# Nanobody variants against a YCII-related domain-containing protein

The target, a YCII-related domain-containing protein from Actinomycetes: MRFLVLLYEDERAWAGLDADGRAEVFRQHDAFSAAVAAHGCTIAGGEGLASVDAATTIRRHGDDVTVTDGPFAETAEQLGGFYLVDAPDLDVVSELVRLLPEYTIEIRPTIEV

The starting nanobody (both chains numbered sequentially): EVQLVESGGGLVQPGGSLRLSCAASGRPLSDFLLAWYRQAPGKGRELVAGILLSGRTSYADSVKGRFTISRDNAKNTLYLQMNSLRPEDTAVYYCAAYPLPTPGSSARSGGPKIYWGQGTLVTVSS

Computed backbone of the complex, before any changes:
Amino acid sequence: MRFLVLLYEDERAWAGLDADGRAEVFRQHDAFSAAVAAHGCTIAGGEGLASVDAATTIRRHGDDVTVTDGPFAETAEQLGGFYLVDAPDLDVVSELVRLLPEYTIEIRPTIEV
Amino acid sequence: EVQLVESGGGLVQPGGSLRLSCAASGRPLSDFLLAWYRQAPGKGRELVAGILLSGRTSYADSVKGRFTISRDNAKNTLYLQMNSLRPEDTAVYYCAAYPLPTPGSSARSGGPKIYWGQGTLVTVSS
Repeated sequence: MRFLVLLYEDERAWAGLDADGRAEVFRQHDAFSAAVAAHGCTIAGGEGLASVDAATTIRRHGDDVTVTDGPFAETAEQLGGFYLVDAPDLDVVSELVRLLPEYTIEIRPTIEV
Repeated sequence: EVQLVESGGGLVQPGGSLRLSCAASGRPLSDFLLAWYRQAPGKGRELVAGILLSGRTSYADSVKGRFTISRDNAKNTLYLQMNSLRPEDTAVYYCAAYPLPTPGSSARSGGPKIYWGQGTLVTVSS
């Protein structure tokens, strides 16, 4: 099964890290990636995202189109990155993500199309 | 900080069996996701088997049906049972521990991304 792993964080937490703090974040991501491979799973994709300041939101309602700068919702935690993980089930993915930094993590199975 | 010590390697004939142990000290194995790796002479380190906190296991295709990973939390020890050994299984075998993050940890790194043992040599030869 393929799972989308969505990583939410307060961007001010990242901005407040010094070099040692950023190195620890990278170490935790590296440990996660290695453990996925070591436990019968595969990372099919993943990216870190630019700041929400670089986001563009487009809304269409019939013939009406609005384009605004920023994310579609202004919340304390914003999407900062994701993984696509091939795994047997959610329980396996839920164990593996414990290696990641303290994000709010949403895991959704993908559909076959 | 955890120390991992492998044992149980040796010389064995093809078709034979060995049981490897990885004794952990300093921290409980329940703080880690766990795996066995091996490195044949002149080659890179390759995954052999992994075990999750739940006890779910996974294996490299080359060892499926012949090797069994397990752990005993009371003895703080990880195991690899190797059956039907082949000459291509000749390698140094390492246990690996993936540390779960400490809650509320500071920005300073608390250690490596993976803890490794020193390895135990398995030689399969007639």

Every structure and binding outcome here was computed, with no affinity measurements behind them.

1. The first variant changed the binder's I to T at position 51 and L to D at position 100, and was predicted to bind far more weakly. It could not be placed reliably on the target. Binder I51 had made a backbone hydrogen bond to target H39, while binder L100, in CDR3, had rested against target R98 and L99. A charged carboxylate plausibly suited that partly greasy patch poorly, though neither substitution was tested alone.

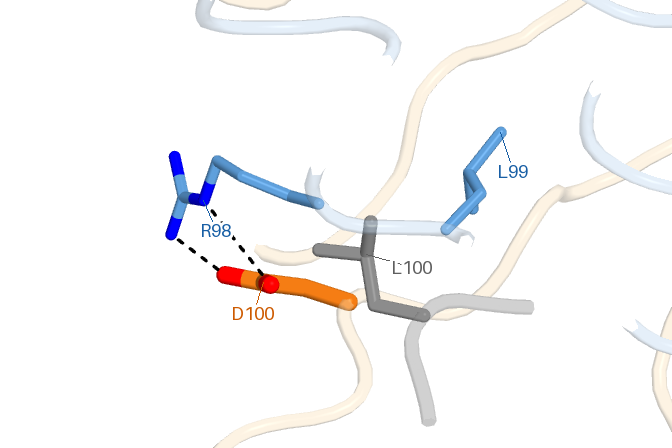
L to D at binder position 100 beside target R98 and L99, with the old side chain in gray, the new one in orange and target residues in blue. Dashes in these pictures mark polar contacts in a single prediction; the discussion ignores those that don't recur across predictions.

2. Changing L to W at position 52, Y to F at position 98 and L to G at position 100 made the modelled interaction much weaker. No dependable complex emerged. Binder L52 had touched target H39, V92 and E95, and binder Y98 and L100 had both met target L99. Added bulk at 52 or the missing side chain at 100 could have been responsible, but the effects could not be separated.

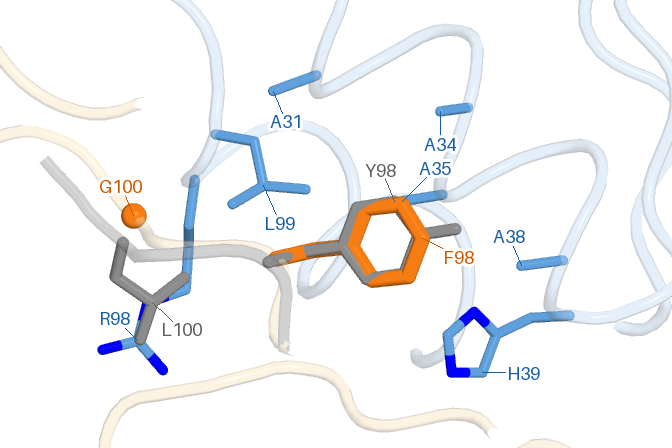
Y to F at position 98 and L to G at position 100, with target A35, A38, H39, R98 and L99.

3. On its own, Y to R at position 98 was expected to hurt badly. The tyrosine had covered target A34, A35, A38, H39 and L99, of which the arginine reached only L99. Binder L34 and I51 also lost their backbone hydrogen bonds to target H39, and binder L33 left target L96. This largely nonpolar surface apparently preferred a ring to a flexible, charged chain.

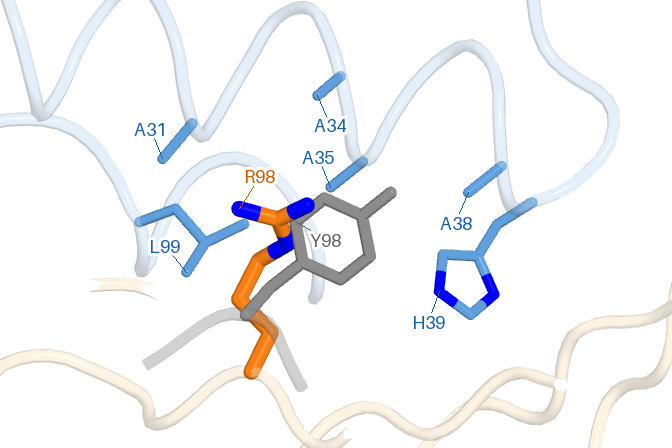
Y to R at position 98, with target A34, A35, A38, H39 and L99.

4. With K to Y at position 113, the nanobody was predicted to bind more tightly, and this variant became the parent sequence. Both side chains lay against target R27, D30 and A31, so the contacts alone did not explain the gain. The ring may have offered a broader packing surface, or removing a positive charge near target R27 may have eased repulsion.

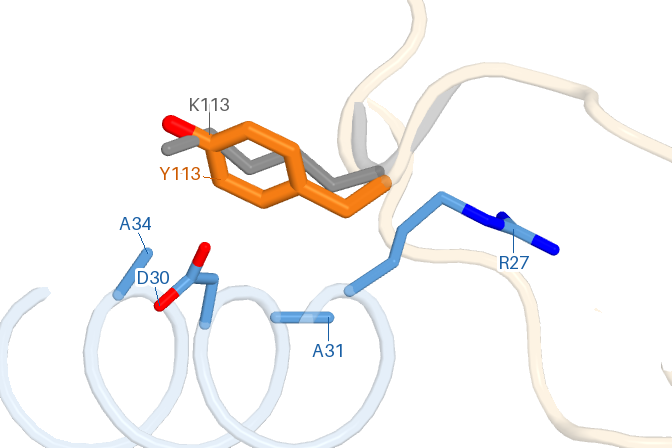
K to Y at position 113, with target R27, D30, A31 and A34.

5. The next variant combined L to T at position 52, R to N at position 56 and A to K at position 107, and the modelled interaction got weaker. In CDR2, binder T52 kept target H39 and V92 but lost E95, while binder N56 touched target V92 in place of the arginine's salt bridge to target D89. Binder K107 formed a new salt bridge with target E102, which seemingly did not make up for the losses.

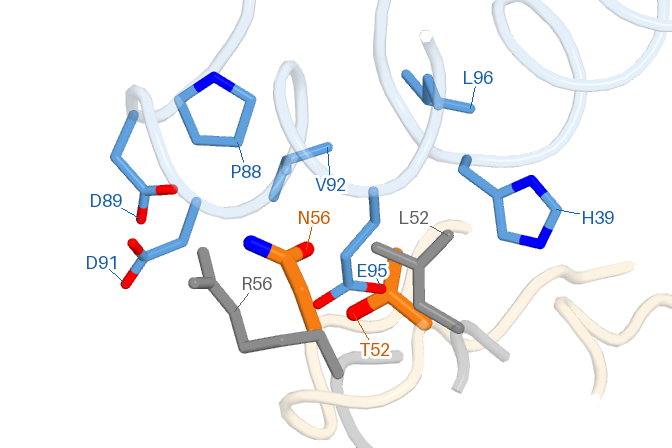
L to T at position 52 and R to N at position 56, with target H39, D89, V92 and E95.

6. A single substitution, L to W at position 100, was predicted to weaken binding greatly. The leucine had fitted against target R98 and L99, whereas the tryptophan variant had no trustworthy placement. Since both residues are hydrophobic, size or shape was the likely problem: the large, rigid indole may not have fitted.

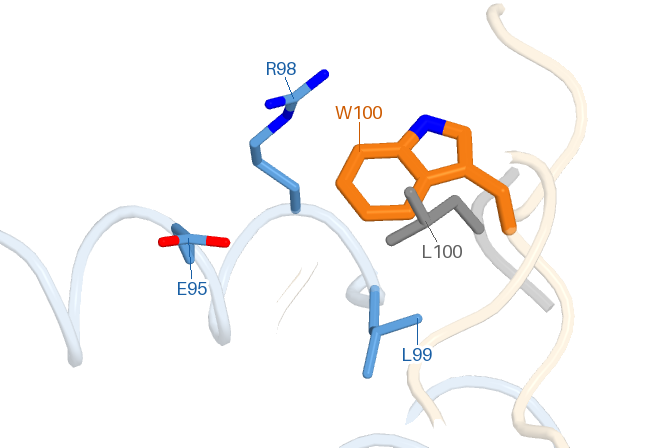
L to W at position 100, with target E95, R98 and L99.

7. Changing G to A at position 111 left predicted binding about the same, and the parent sequence was kept. The glycine had only grazed target R27, and the alanine grazed target E24 and R27. An extra methyl group at the fringe of the interface seemed to matter little.

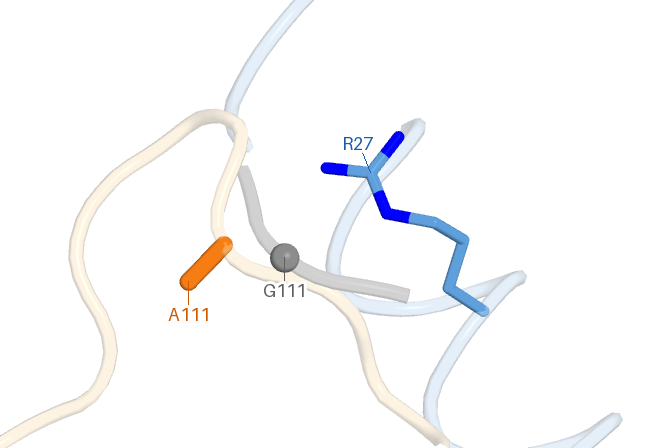
G to A at position 111, with target R27.

8. Together, S to L at position 58, P to Y at position 99 and A to N at position 107 were expected to hurt substantially. Binder L58 still touched target H39 but lacked the serine's hydrogen bonds to the backbone of target A38 and G40. Binder Y99 only brushed target L99, and binder N107 gained a backbone hydrogen bond to target E24. Losing the hydroxyl, or replacing a loop-stiffening proline with a bulky ring, may have outweighed the new contacts.

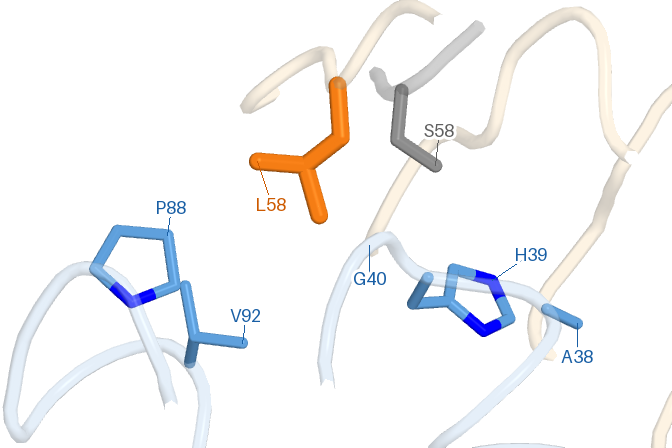
S to L at position 58, with target A38, H39 and G40.

9. The modelled interaction was essentially unchanged by S to K at position 54, which was not carried forward. The backbone hydrogen bond to target E95 survived, while the serine's side-chain hydrogen bond gave way to packing against that glutamate. Although the charges were opposite, no salt bridge appeared.

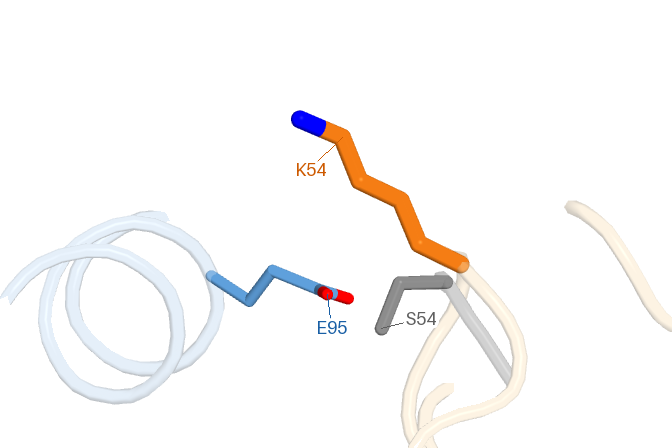
S to K at position 54, with target E95.

10. A variant with L to V at position 53, Y to F at position 98 and A to S at position 107 was predicted to bind more tightly and became the parent sequence. Binder V53 kept the backbone hydrogen bond to target E95, and binder F98 covered target A34, A35, H39 and L99, though no longer A38. Binder S107 made no lasting contact, while binder I114 newly reached target A31. A ring without a hydroxyl may have suited the alanine-rich surface, but the credit belonged to the set.

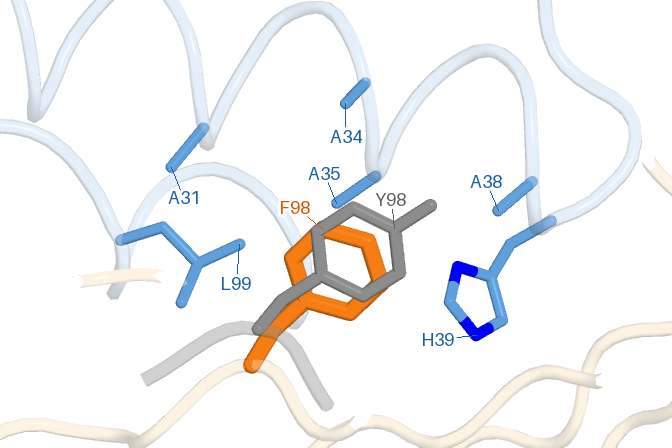
Y to F at position 98, with target A34, A35, A38, H39 and L99.

11. Pairing S to Y at position 54 with F to V at position 98 made the modelled interaction far weaker. The binder's position became uncertain, so no new contacts could be read. Valine was probably too short to span the surface from target A34 to L99 as phenylalanine had, although losing the serine that hydrogen-bonded to target E95 may also have contributed.

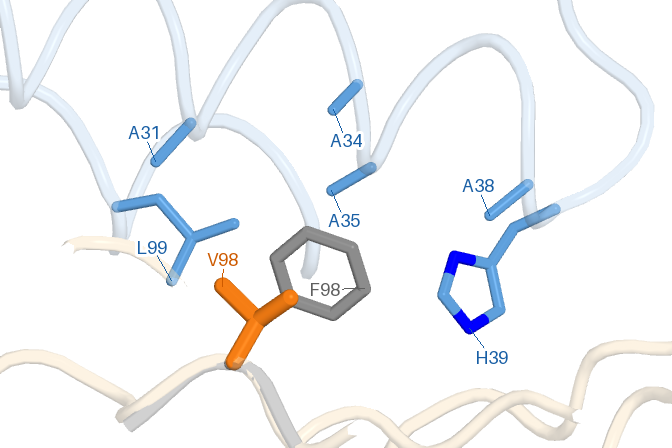
F to V at position 98, laid onto the earlier design's pose, with target A34, A35, H39 and L99.

12. With S to L at position 54, the nanobody was predicted to bind more weakly. Like lysine earlier, leucine kept the backbone hydrogen bond to target E95 and traded the side-chain bond for packing. Because lysine had been tolerated, that lost bond was unlikely to be the whole explanation. A purely nonpolar side chain may have been a poorer neighbor for the charged glutamate.

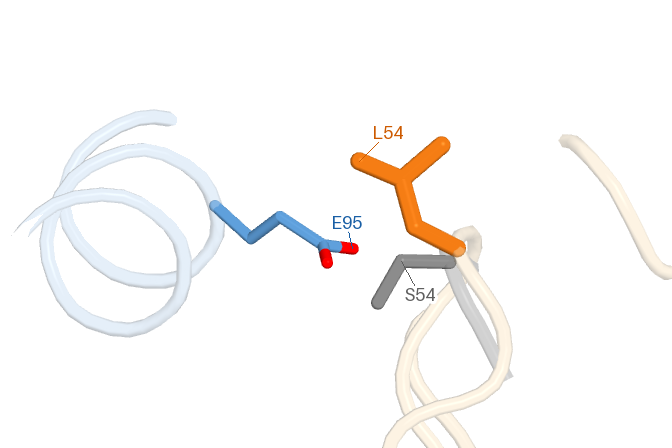
S to L at position 54, with target E95.

13. The substitutions G to K at position 50 and S to G at position 58 were expected to hurt severely. No reliable bound arrangement was found. Binder G50 had sat just within reach of target A38 and H39, where a lysine may have had no room. Glycine at 58 also removed the hydroxyl that had bonded to the backbone of target A38 and G40.

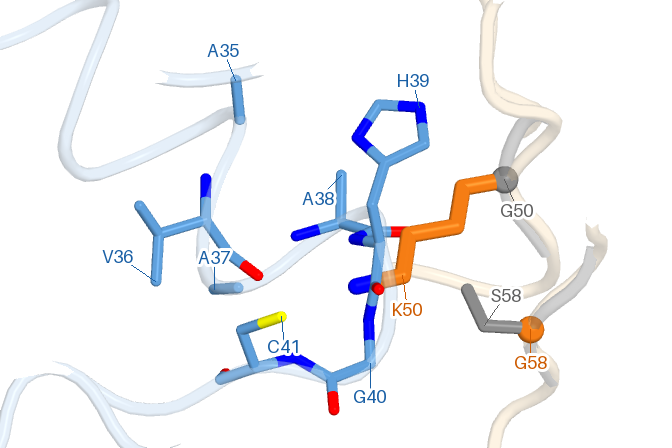
G to K at position 50 and S to G at position 58, laid onto the earlier design's pose, with target A38, H39 and G40.

14. Changing L to N at position 34, I to S at position 51 and Y to S at position 113 gave much weaker predicted binding. Binder residues 34 and 51 kept their backbone hydrogen bonds to target H39. In the parent sequence, Y113 by now lay along target E24, R27 and Q28 and hydrogen-bonded to E24, whereas the serine touched target D30 and A31. Losing the ring probably mattered, and the other two polar substitutions may have unsettled the nanobody's core.

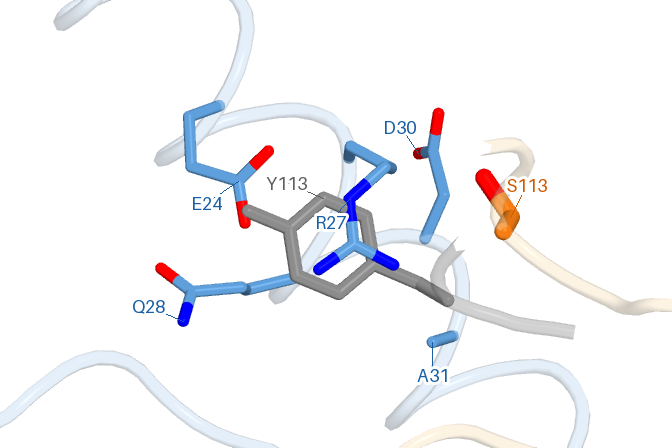
Y to S at position 113, with target E24, R27, Q28, D30 and A31.

15. After G to R at position 50 alone, the modelled interaction got far weaker. The variant could not be positioned with any certainty. Glycine had made only faint contact with target A38 and H39, so its value probably lay in the space it left. That reading also fitted the earlier variant with lysine here.

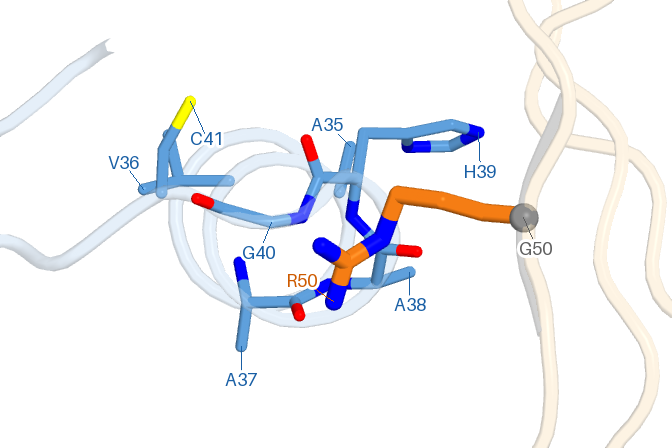
G to R at position 50, laid onto the earlier design's pose, with target A38 and H39.

16. A variant carrying L to N at position 33, P to I at position 99 and S to L at position 107 was predicted to bind much more weakly. It yielded no credible complex. Binder L33, in CDR1, had nestled against target L96 and L99, while the other two positions had made little or no contact. A polar amide facing two leucines was the likeliest cause, though it was not isolated.

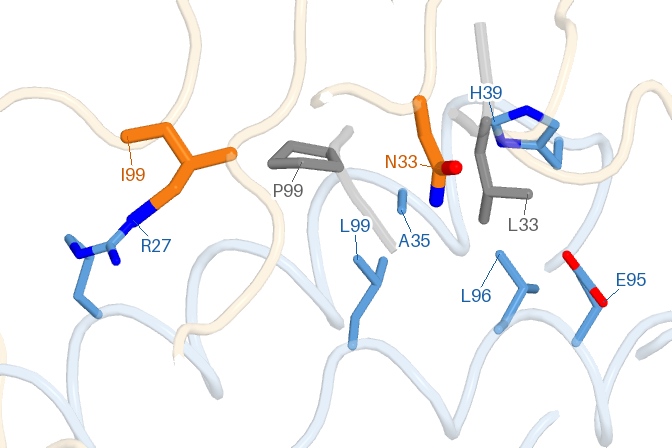
L to N at position 33 and P to I at position 99, with target R27, H39, L96 and L99.

17. Together, P to L at position 99 and L to I at position 100 were expected to help, and both entered the parent sequence. The binder's new L99 only skimmed the target's L99, as the proline had, and binder I100 kept target R98 and L99. Binder P101 shifted its contact from target R98 to target L99. The loop may have settled more comfortably, but such similar contacts gave no clear explanation.

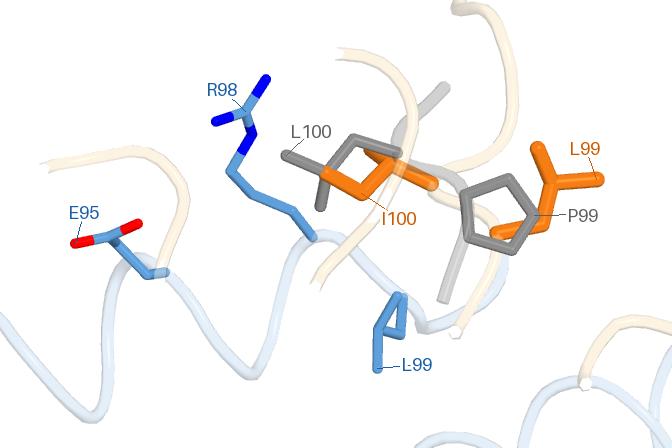
P to L at position 99 and L to I at position 100, with target E95, R98 and L99.

18. Changing L to S at position 34 made no appreciable difference to predicted binding, so the parent sequence stayed. The hydrogen bond to target H39 persisted, as might be expected of a contact made through the binder's backbone. This suggested that the loss in variant 14 owed more to position 51 or 113, although asparagine at 34 was never tested alone.

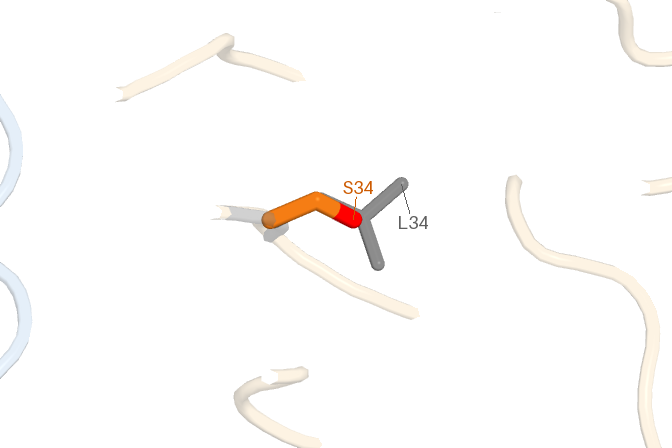
L to S at position 34, with no target residue close enough to be drawn.

The best design overall was variant 17: EVQLVESGGGLVQPGGSLRLSCAASGRPLSDFLLAWYRQAPGKGRELVAGILVSGRTSYADSVKGRFTISRDNAKNTLYLQMNSLRPEDTAVYYCAAFLIPTPGSSSRSGGPYIYWGQGTLVTVSS

It was predicted to bind far more tightly than the starting nanobody, with a confidently modelled interface. It carried L to V at position 53, Y to F at position 98, P to L at position 99, L to I at position 100, A to S at position 107 and K to Y at position 113.

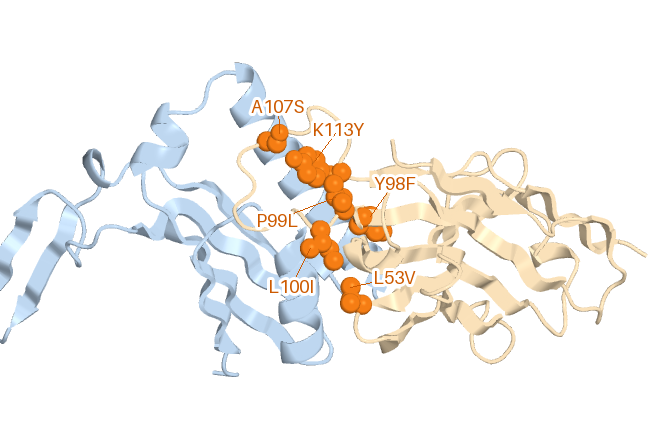
The whole final complex, with the target in pale blue, the binder in pale orange and the side chains that differ from the start as orange spheres.

Against this target, the predictions favored a closely fitted hydrophobic center. That meant an aromatic ring at binder position 98 over target A34, A35, A38, H39 and L99, and leucine or isoleucine at binder position 100 against target R98 and L99. Binder L33 and L52 extended the packing to target L96 and V92, though they were only changed alongside other residues. At binder position 113, tyrosine was preferred to lysine and ended up against target E24, R27 and Q28.

Around that center, the favored designs kept backbone hydrogen bonds from binder positions 34 and 51 to target H39, and from binder positions 53 and 54 to target E95. They also retained a polar side chain at binder position 54, serine at 58, and arginine at 56 for its salt bridge to target D89. In the final model, CDR3 added a salt bridge from binder R108 to target D18 and backbone hydrogen bonds to target E24 and E102.

The predictions most clearly disfavored a long, charged side chain in place of binder G50, arginine at 98 and tryptophan at 100, with a smaller penalty for leucine at 54. On the less direct evidence of combined substitutions, they also argued against valine at 98, aspartate or glycine at 100, asparagine at 33 and serine at 113.